Interviewer: How does an antibody grip a surface where acidic and amide side chains mingle with exposed hydrophobic ones? This site poses that problem on a BON domain-containing protein from Flavobacterium sp.

The target is: MEENKIVQEIIENNIDFNLNVNTVNVSVIGNNVTLKGIVYSNEEKDQIENIAWNAYGVKSVSNQLSIYNETTNKRFYNSLI

The starting Fv is: VH: EVQLVESGGGLVQPKGSLKLSCAASGFTFSDKWMNWVRQAPGKGLEWVARILTESHDYVTYYADSVKDRFTISRDDSQSMLYLQMNNLKTEDTAMYYCVRGSGRYWGQGTSVTVSS VL: DIQMTQSPASLSASVGETVTITCRASGNVRNYLAWFQQKQGKSPQLLVYNSKTLGDGVPSRFSGSGSGTQYSLKINSLQPEDFGSYYCQHIYLAPFTFGGGTKLEIK

This is the structural model for those sequences.
């Protein structure tokens, strides 16, 4: 549990260099990392996955990041208002 | 535009105290981990302290050189970062930078001189 | 604690040359390494993060490389604006120590 939080912090700290318009949620359970949230490109999605793989003891990365789609997000935003 | 503006530096005697402030704007301050980094005159960069967000229980980290003398804190409602510096030493003389997260954005710095 | 040993401490070069600055970590920092540029009298600016990824707006003549304990910053075809100081920092486990710096001067 403590190790999971430390691994999560390392990954989050190194994702922080990316743009602040996207929220990336990092979940670490045992040796498995799950990435959720919205990013702006496939390149960004791949970079964040690589950051997760670099952490000590990581055996799997479930990359559930979505690419920002202005049309889809605009419709979602309008439905909430 | 992201802005970080430090203040509160000055001249102080050894064993004195000083509180630095950093005013943040242009981003959601409460979502970002924050740091202080310092640079002694003519010297390199030294990481000083970090404070995480509310979702991480505001956990703090310190360099050994300042541990138990310096306290990093934040006020998310005012978008302010602080550094309380106690029992100051001449080796604490430096430019102090407010740094967002891991270092994408830096303030202009505030100068601290500890001299007898 | 992980210490960063940066070399060279100073370097003289001409516009148009290619230079390489290196950092050695006392322990494996697992590509969690950033490079910063500091021009005289200014705040540091991000160049490279996660060992190889360029920061926004950073010219492609900059490149980062390395893994484990050995990392490098390469600057191809130096420009007048590239002269200044360069620092590596690991972003692995606290304390997040910097290298000692490299002062890059015009020859």
């Amino acid at each position: 549990m403590e190790e999971n939080k430390i691994v999560q912090e390392i990954i989050e700290n190194n994702i922080d260099f990316n743009l602040n318009v996207n929220t990336v949620n990092v979940s670490v359970i045992g040796n498995n990392v799950t990435l959720k949230g919205i990013v702006y490109s496939n390149e960004e999605k791949d970079q964040i996955e690589n950051i997760a793989w670099n952490a000590y003891g990581v055996k799997s990365v479930s990359n559930q990041l979505s690419i920002y789609n202005e049309t889809t997000n605009k419709r979602f935003y309008n439905s909430l208002i | 535009e992201v802005q970080l503006v430090e203040s509160g530096g000055g001249l102080v005697q050894p064993k004195g105290s000083l509180k630095l402030s950093c005013a943040a704007s242009g981003f959601t301050f409460s979502d970002k981990w924050m740091n202080w980094v310092r640079q002694a005159p003519g010297k390199g960069l030294e990481w000083v302290a970090r404070i995480l967000t509310e979702s991480h229980d505001y956990v703090t980290y310190y360099a050994d050189s300042v541990k138990d003398r310096f306290t990093i804190s934040r006020d998310d409602s005012q978008s302010m970062l602080y550094l309380q510096m106690n029992n100051l030493k001449t080796e604490d003389t430096a430019m102090y930078y407010c740094v967002r997260g891991s270092g994408r954005y830096w303030g202009q710095g505030t100068s601290v001189t500890v001299s007898s | 604690d992980i210490q960063m040993t940066q070399s060279p401490a100073s370097l003289s070069a001409s516009v148009g040359e290619t230079v390489t600055i290196t950092c050695r970590a006392s322990g494996n920092v697992r590509n969690y390494l950033a490079w910063f540029q500091q021009k005289q009298g200014k705040s540091p600016q991000l160049l490279v993060y996660n060992s190889k990824t360029l920061g926004d707006g950073v010219p492609s003549r900059f490149s980062g490389s390395g893994s484990g304990t050995q990392y490098s910053l390469k600057i191809n075809s130096l420009q007048p604006e590239d002269f200044g100081s360069y620092y590596c920092q690991h972003i692995y486990l606290a304390p997040f120590t910097f290298g000692g710096g490299t002062k890059l001067e015009i020859k």

Designer: The structures and outcomes here are unverified predictions from a model, not measurements. Numbering is sequential along each chain. H: and L: mark the binder's heavy and light chains, and target residues have no prefix.

Interviewer: Is the binder improved by H to S at position H:56 with Y to F at L:32?

Designer: It appears not; predicted binding worsens sharply. H:H56 hydrogen-bonds to E12, and the L:Y32 hydroxyl can reach the I51 and A55 backbone. The variant has no reliable placement, and neither substitution can be blamed alone.

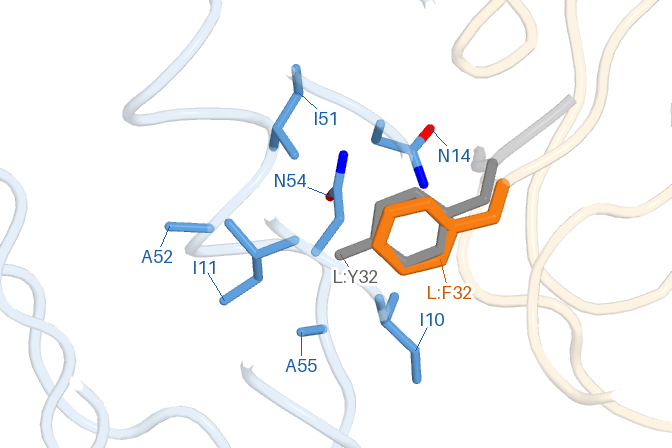
Y to F at L:32 near I10, I51 and A55, with the old side chain gray, the new orange and the target blue. These views use one predicted model apiece and draw its polar contacts as dashes; the text goes by what most predictions agree on, which may be fewer bonds.

Interviewer: Do R to H at H:100, S to Q at H:102, N to Q at L:31 and Y to M at L:32 tighten or loosen the modelled complex?

Designer: They loosen it. The binder shifts, L:M32 leaves the tyrosine's patch for N13, N14 and F17, and H:K32 loses its salt bridge to D16.

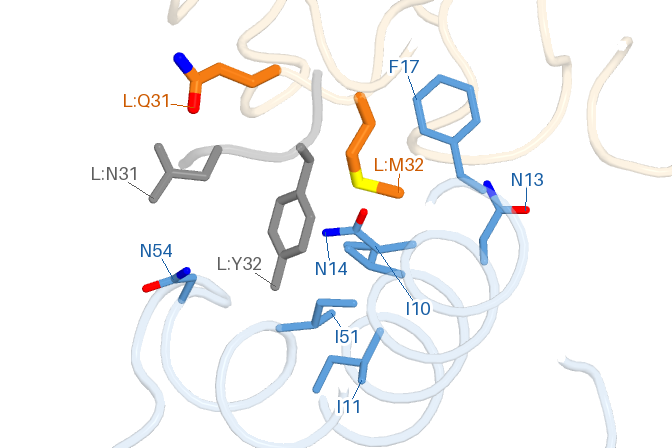
Y to M at L:32 and N to Q at L:31 near N14, F17 and N54.

Interviewer: D to E at L:56 with I to N at L:91: keep or toss?

Designer: Keep; predicted binding improves. The longer glutamate reaches L19, which the aspartate misses. L:N91 retains the isoleucine's contact with F17 and backbone bond to N14, adding one to N13. Either could help, and this becomes the current lead.

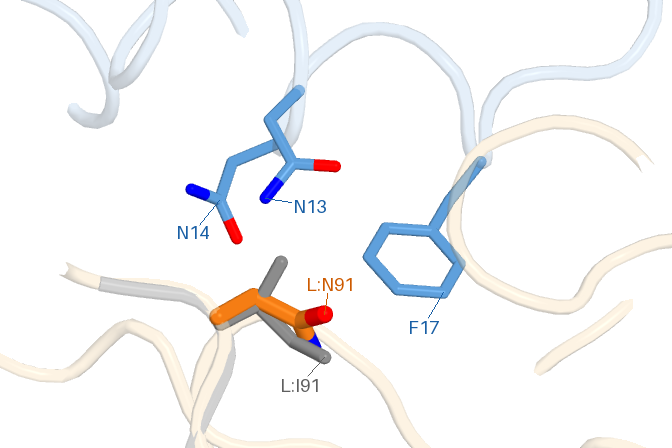
I to N at L:91 beside N13, N14 and F17.

Interviewer: Is G to S at H:101 predicted to give the better binder?

Designer: No, predicted worse. Glycine only grazes D16, whereas serine hydrogen-bonds to it. But the H:S102 backbone bond to D16 disappears, as does L:N91's contact with F17, perhaps outweighing the gain.

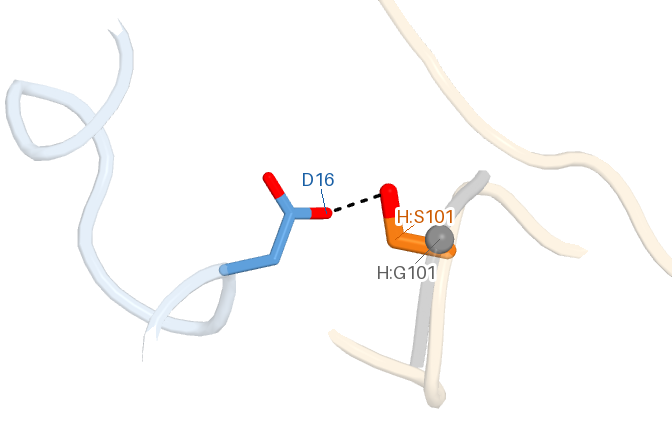
G to S at H:101 beside D16.

Interviewer: With W to F at H:33, R to K at H:104, N to Y at L:31 and Y to F at L:32, should we expect improvement?

Designer: Yes, improvement expected, and the group enters the current lead with shared credit. H:F33 covers E9, E12 and N13 as tryptophan does. Where arginine rests on L19, H:K104 bonds to N20 and the F17 and L19 backbone. L:Y31 settles against N54, which asparagine merely brushes. L:F32 keeps most of the tyrosine's packing without its hydrogen bonds. Elsewhere, H:D31 gains a bond to T23, and H:S102 loses its backbone bond to D16.

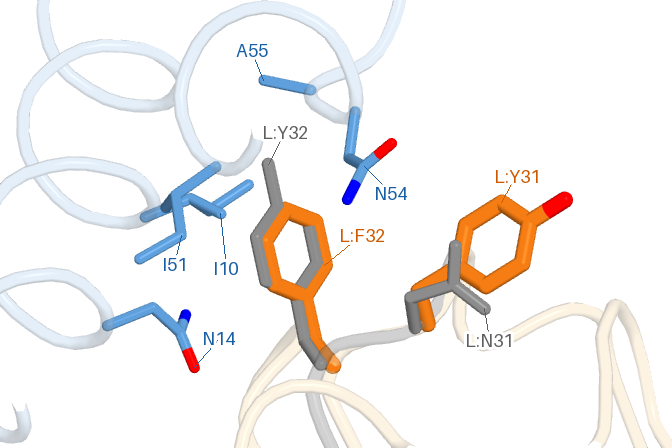
Y to F at L:32 and N to Y at L:31 near I10, N54 and A55.

Interviewer: Is it improved by Y to L at L:49 with N to P at L:50?

Designer: It appears not; the prediction is much worse, with no dependable docking. L:Y49 lies against F17 and bonds to N18 and Q47, while L:N50 touches I51. Leucine cannot make those side-chain bonds, and proline may distort the loop.

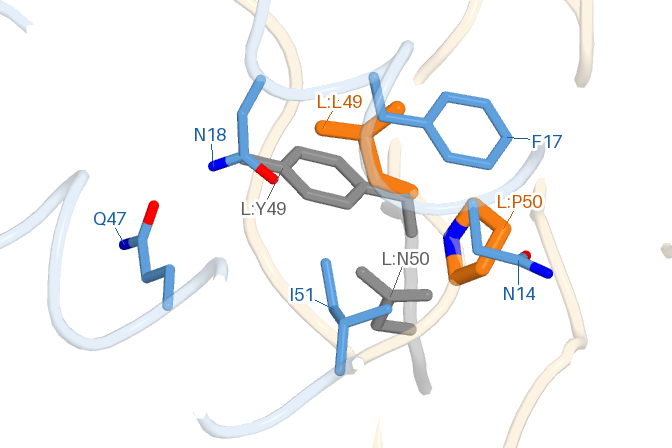
Y to L at L:49 and N to P at L:50, overlaid on the earlier pose near F17, N18 and I51.

Interviewer: Does K to D at H:32 tighten or loosen the modelled complex?

Designer: It loosens it greatly, leaving no trustworthy pose. The lysine pairs with D16 and bonds to the N22 backbone. Aspartate probably turns that attraction into repulsion.

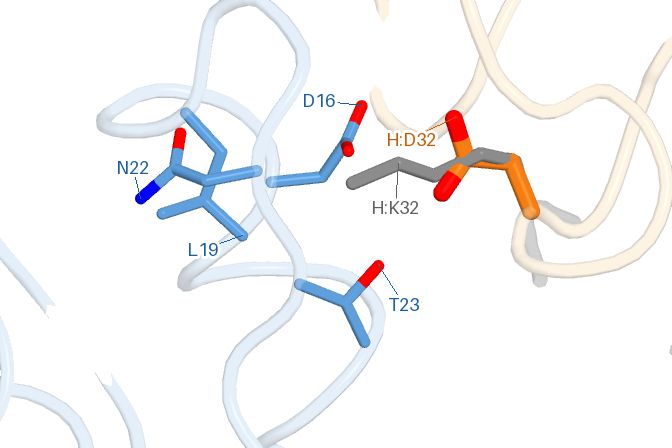
K to D at H:32, overlaid on the earlier pose near D16 and N22.

Interviewer: Keep or toss D to M at H:31 with L to I at H:52?

Designer: Toss; predicted binding falls steeply. Methionine trades the hydrogen bond to T23 for packing on N22. Isoleucine touches E9 as leucine does, but H:F33 loses its contact there.

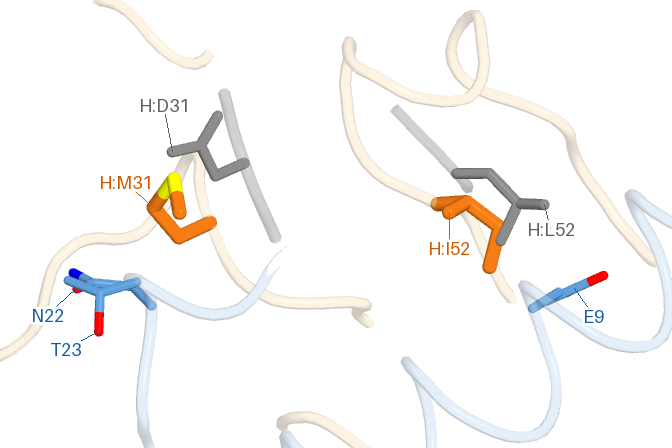
D to M at H:31 and L to I at H:52 near E9, N22 and T23.

Interviewer: On the current lead, is G to S at H:101 predicted to be better?

Designer: Yes, predicted better, and it is carried forward. Serine again bonds to D16. This lead already lacks the H:S102 backbone bond to D16, so the gain may now come without that cost.

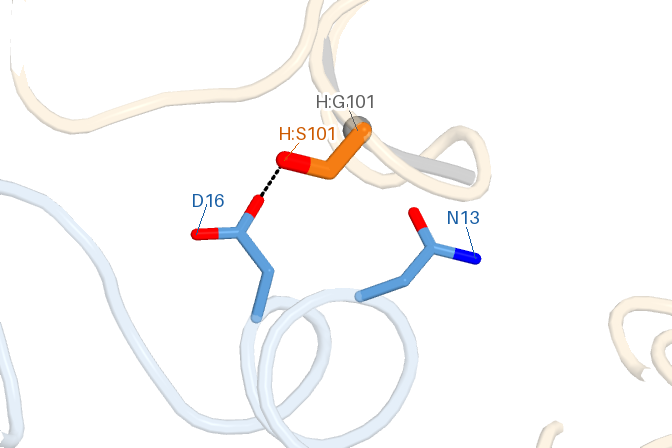
G to S at H:101 beside N13 and D16.

Interviewer: Should we expect improvement from R to K at H:50, R to S at H:100, K to S at H:104 and F to D at L:32?

Designer: No, expect a large decline, with no convincing pose. H:R50 bonds to N13, H:R100 pairs with D16, and H:K104 holds the loop around L19. Serines are probably too short for those latter roles, and aspartate suits the I10 patch poorly.

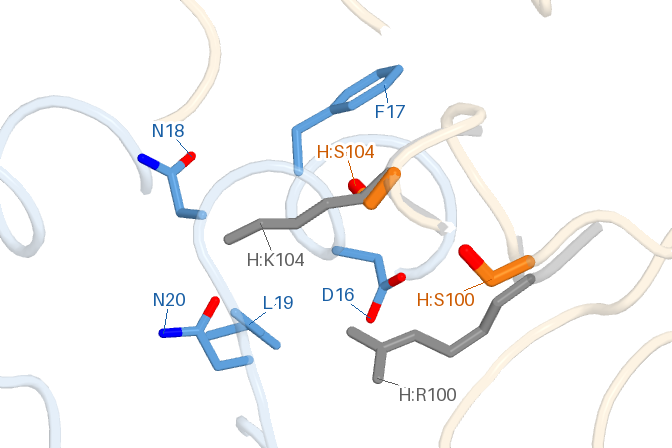
K to S at H:104 and R to S at H:100, overlaid on the earlier pose near D16, L19 and N20.

Interviewer: Is it improved by F to Q at H:27, R to Y at H:50, Y to D at H:105 and E to S at L:56?

Designer: It appears not; predicted binding is far weaker. H:Y50 preserves the bond to N13, but H:D105 gives up the tyrosine's bond to N20. The other substitutions remove faint contacts with that same loop.

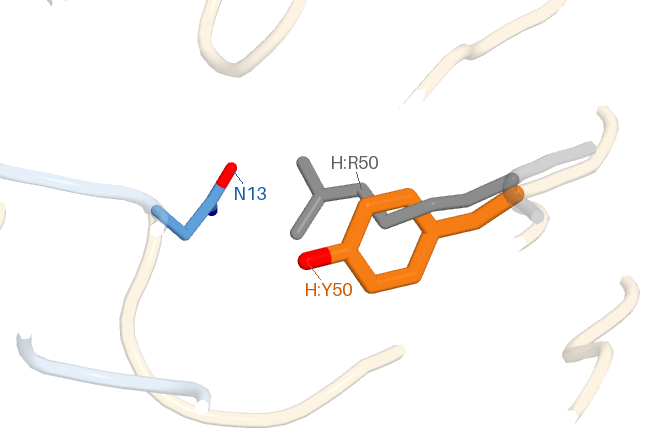
R to Y at H:50 beside N13.

Interviewer: Does S to W at H:55 tighten or loosen the modelled complex?

Designer: It loosens it considerably. Serine scarcely reaches K5, whereas tryptophan lies against T23, V24 and N25. The binder moves, apparently to accommodate the ring, and H:D31 loses T23.

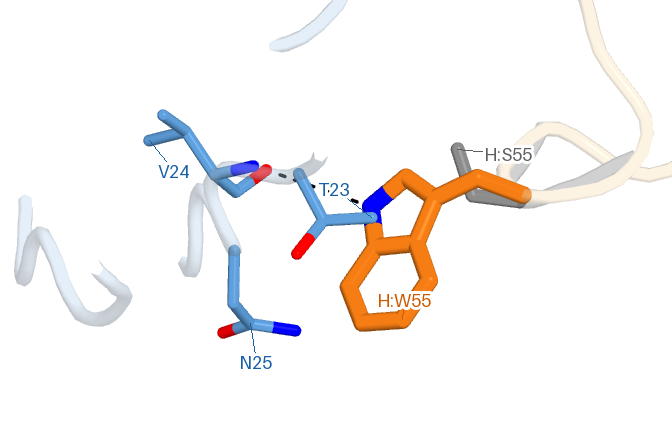
S to W at H:55 near T23, V24 and N25, with the old binder overlaid on the new pose.

Interviewer: And S to W at H:55 with H to Y at H:56: keep or toss?

Designer: Toss; the prediction is far worse. Both rings reach V24 in a shifted pose. Tyrosine touches E12 without the histidine's hydrogen bond, and H:K32 loses its salt bridge to D16.

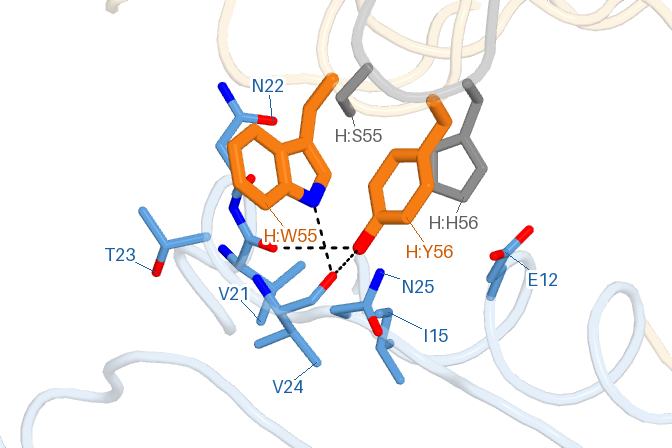
H to Y at H:56 and S to W at H:55 near E12 and V24, with the old binder overlaid on the new pose.

Interviewer: Are K to E at H:32, K to R at H:104, Y to M at H:105 and F to Y at L:32 predicted to be better?

Designer: No, predicted much worse, and no reliable pose emerges. H:R104 and L:Y32 both appear in earlier leads, so I suspect the acid facing D16, or the loss of H:Y105's bond to N20.

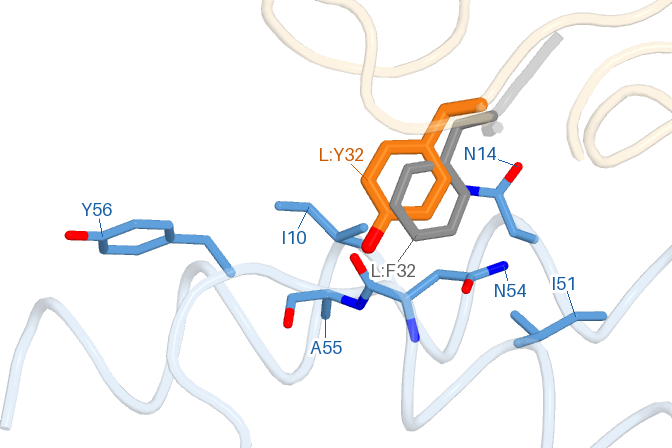
F to Y at L:32, overlaid on the earlier pose near I10, N54 and A55.

Interviewer: Should we expect improvement from S to P at H:101, Y to I at L:49, N to I at L:91 and Y to N at L:92?

Designer: No, expect a steep decline. The binder shifts, H:P101 cannot donate serine's bond to D16, L:I49 drops N18 and Q47, and L:N92 leaves I10. L:I91 regains its original contacts.

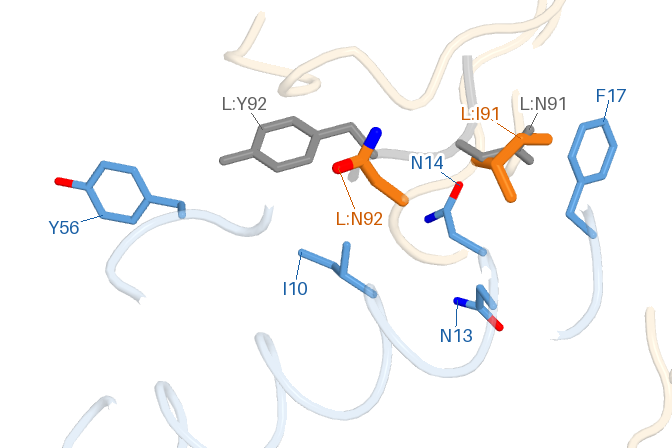
N to I at L:91 and Y to N at L:92 near I10, N13 and F17.

Interviewer: Is it improved by S to T at H:102?

Designer: It appears not; predicted binding worsens greatly. Serine bonds to both the side chain and backbone of N13, while threonine keeps only the F17 contact. The pose shifts, suggesting there is no room for the extra methyl.

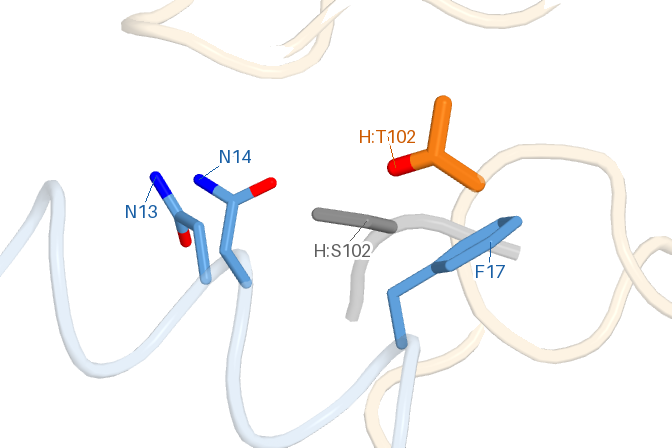
S to T at H:102 beside N13, N14 and F17.

Interviewer: Does Y to R at L:49 tighten or loosen the modelled complex?

Designer: It loosens it markedly. Arginine still reaches F17 and N18, but loses Q47 as the binder moves. A flexible chain probably supports F17 less well than a ring.

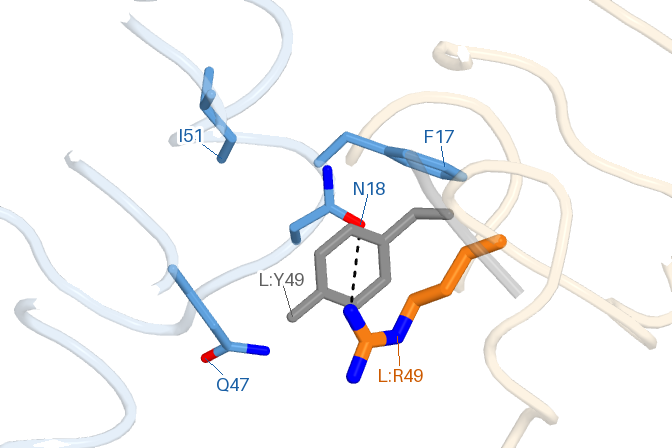
Y to R at L:49 near F17, N18 and Q47.

Interviewer: H to T at H:56: keep or toss?

Designer: Toss; predicted binding drops sharply. Threonine keeps Q8 but loses E9 and the bond to E12, probably for lack of reach. A new salt bridge from H:R50 to E9 does not compensate.

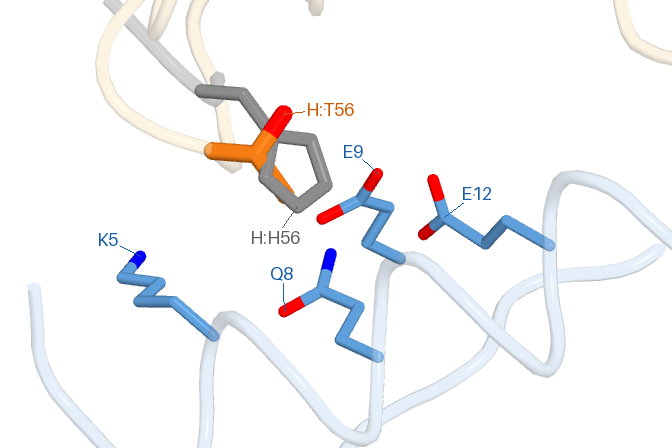
H to T at H:56 near Q8, E9 and E12.

Interviewer: Which design comes out best?

Designer: The lead from step nine, predicted to bind far better than the start, with a confidently modelled interface. It carries H:F33, H:S101, H:K104, L:Y31, L:F32, L:E56 and L:N91.

Its sequence is: VH: EVQLVESGGGLVQPKGSLKLSCAASGFTFSDKFMNWVRQAPGKGLEWVARILTESHDYVTYYADSVKDRFTISRDDSQSMLYLQMNNLKTEDTAMYYCVRSSGKYWGQGTSVTVSS VL: DIQMTQSPASLSASVGETVTITCRASGNVRYFLAWFQQKQGKSPQLLVYNSKTLGEGVPSRFSGSGSGTQYSLKINSLQPEDFGSYYCQHNYLAPFTFGGGTKLEIK

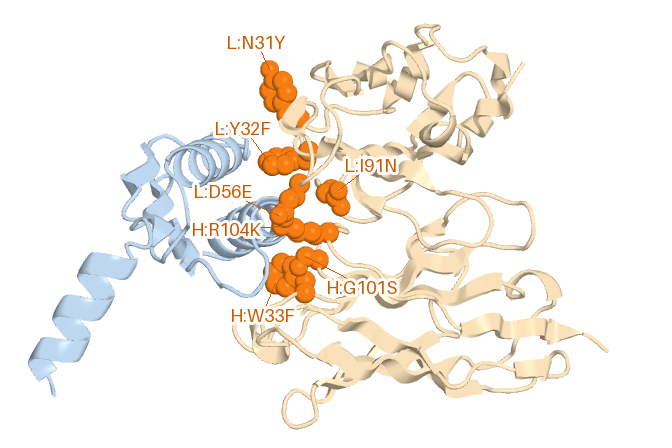
The final complex, with the target pale blue, the binder pale orange and the changed side chains as orange spheres.

Interviewer: What does this target want from a binder?

Designer: The predictions favor positive charge around D16, from H:K32 and H:R100, with serine at H:101 helping only in the later lead. They favor histidine at H:56 for E12 and a small serine at H:102 for N13. Tyrosine at L:49 covers F17 while bonding to N18 and Q47, and an aromatic ring at L:32 covers I10 and A55. H:D31, H:K104 and H:Y105 hold the loop from L19 to T23 with hydrogen bonds, though none is tested alone.

They argue against acids at H:32, tryptophan at H:55 and branching at H:102. Added contacts seem of little value when they displace the binder from its existing polar partners.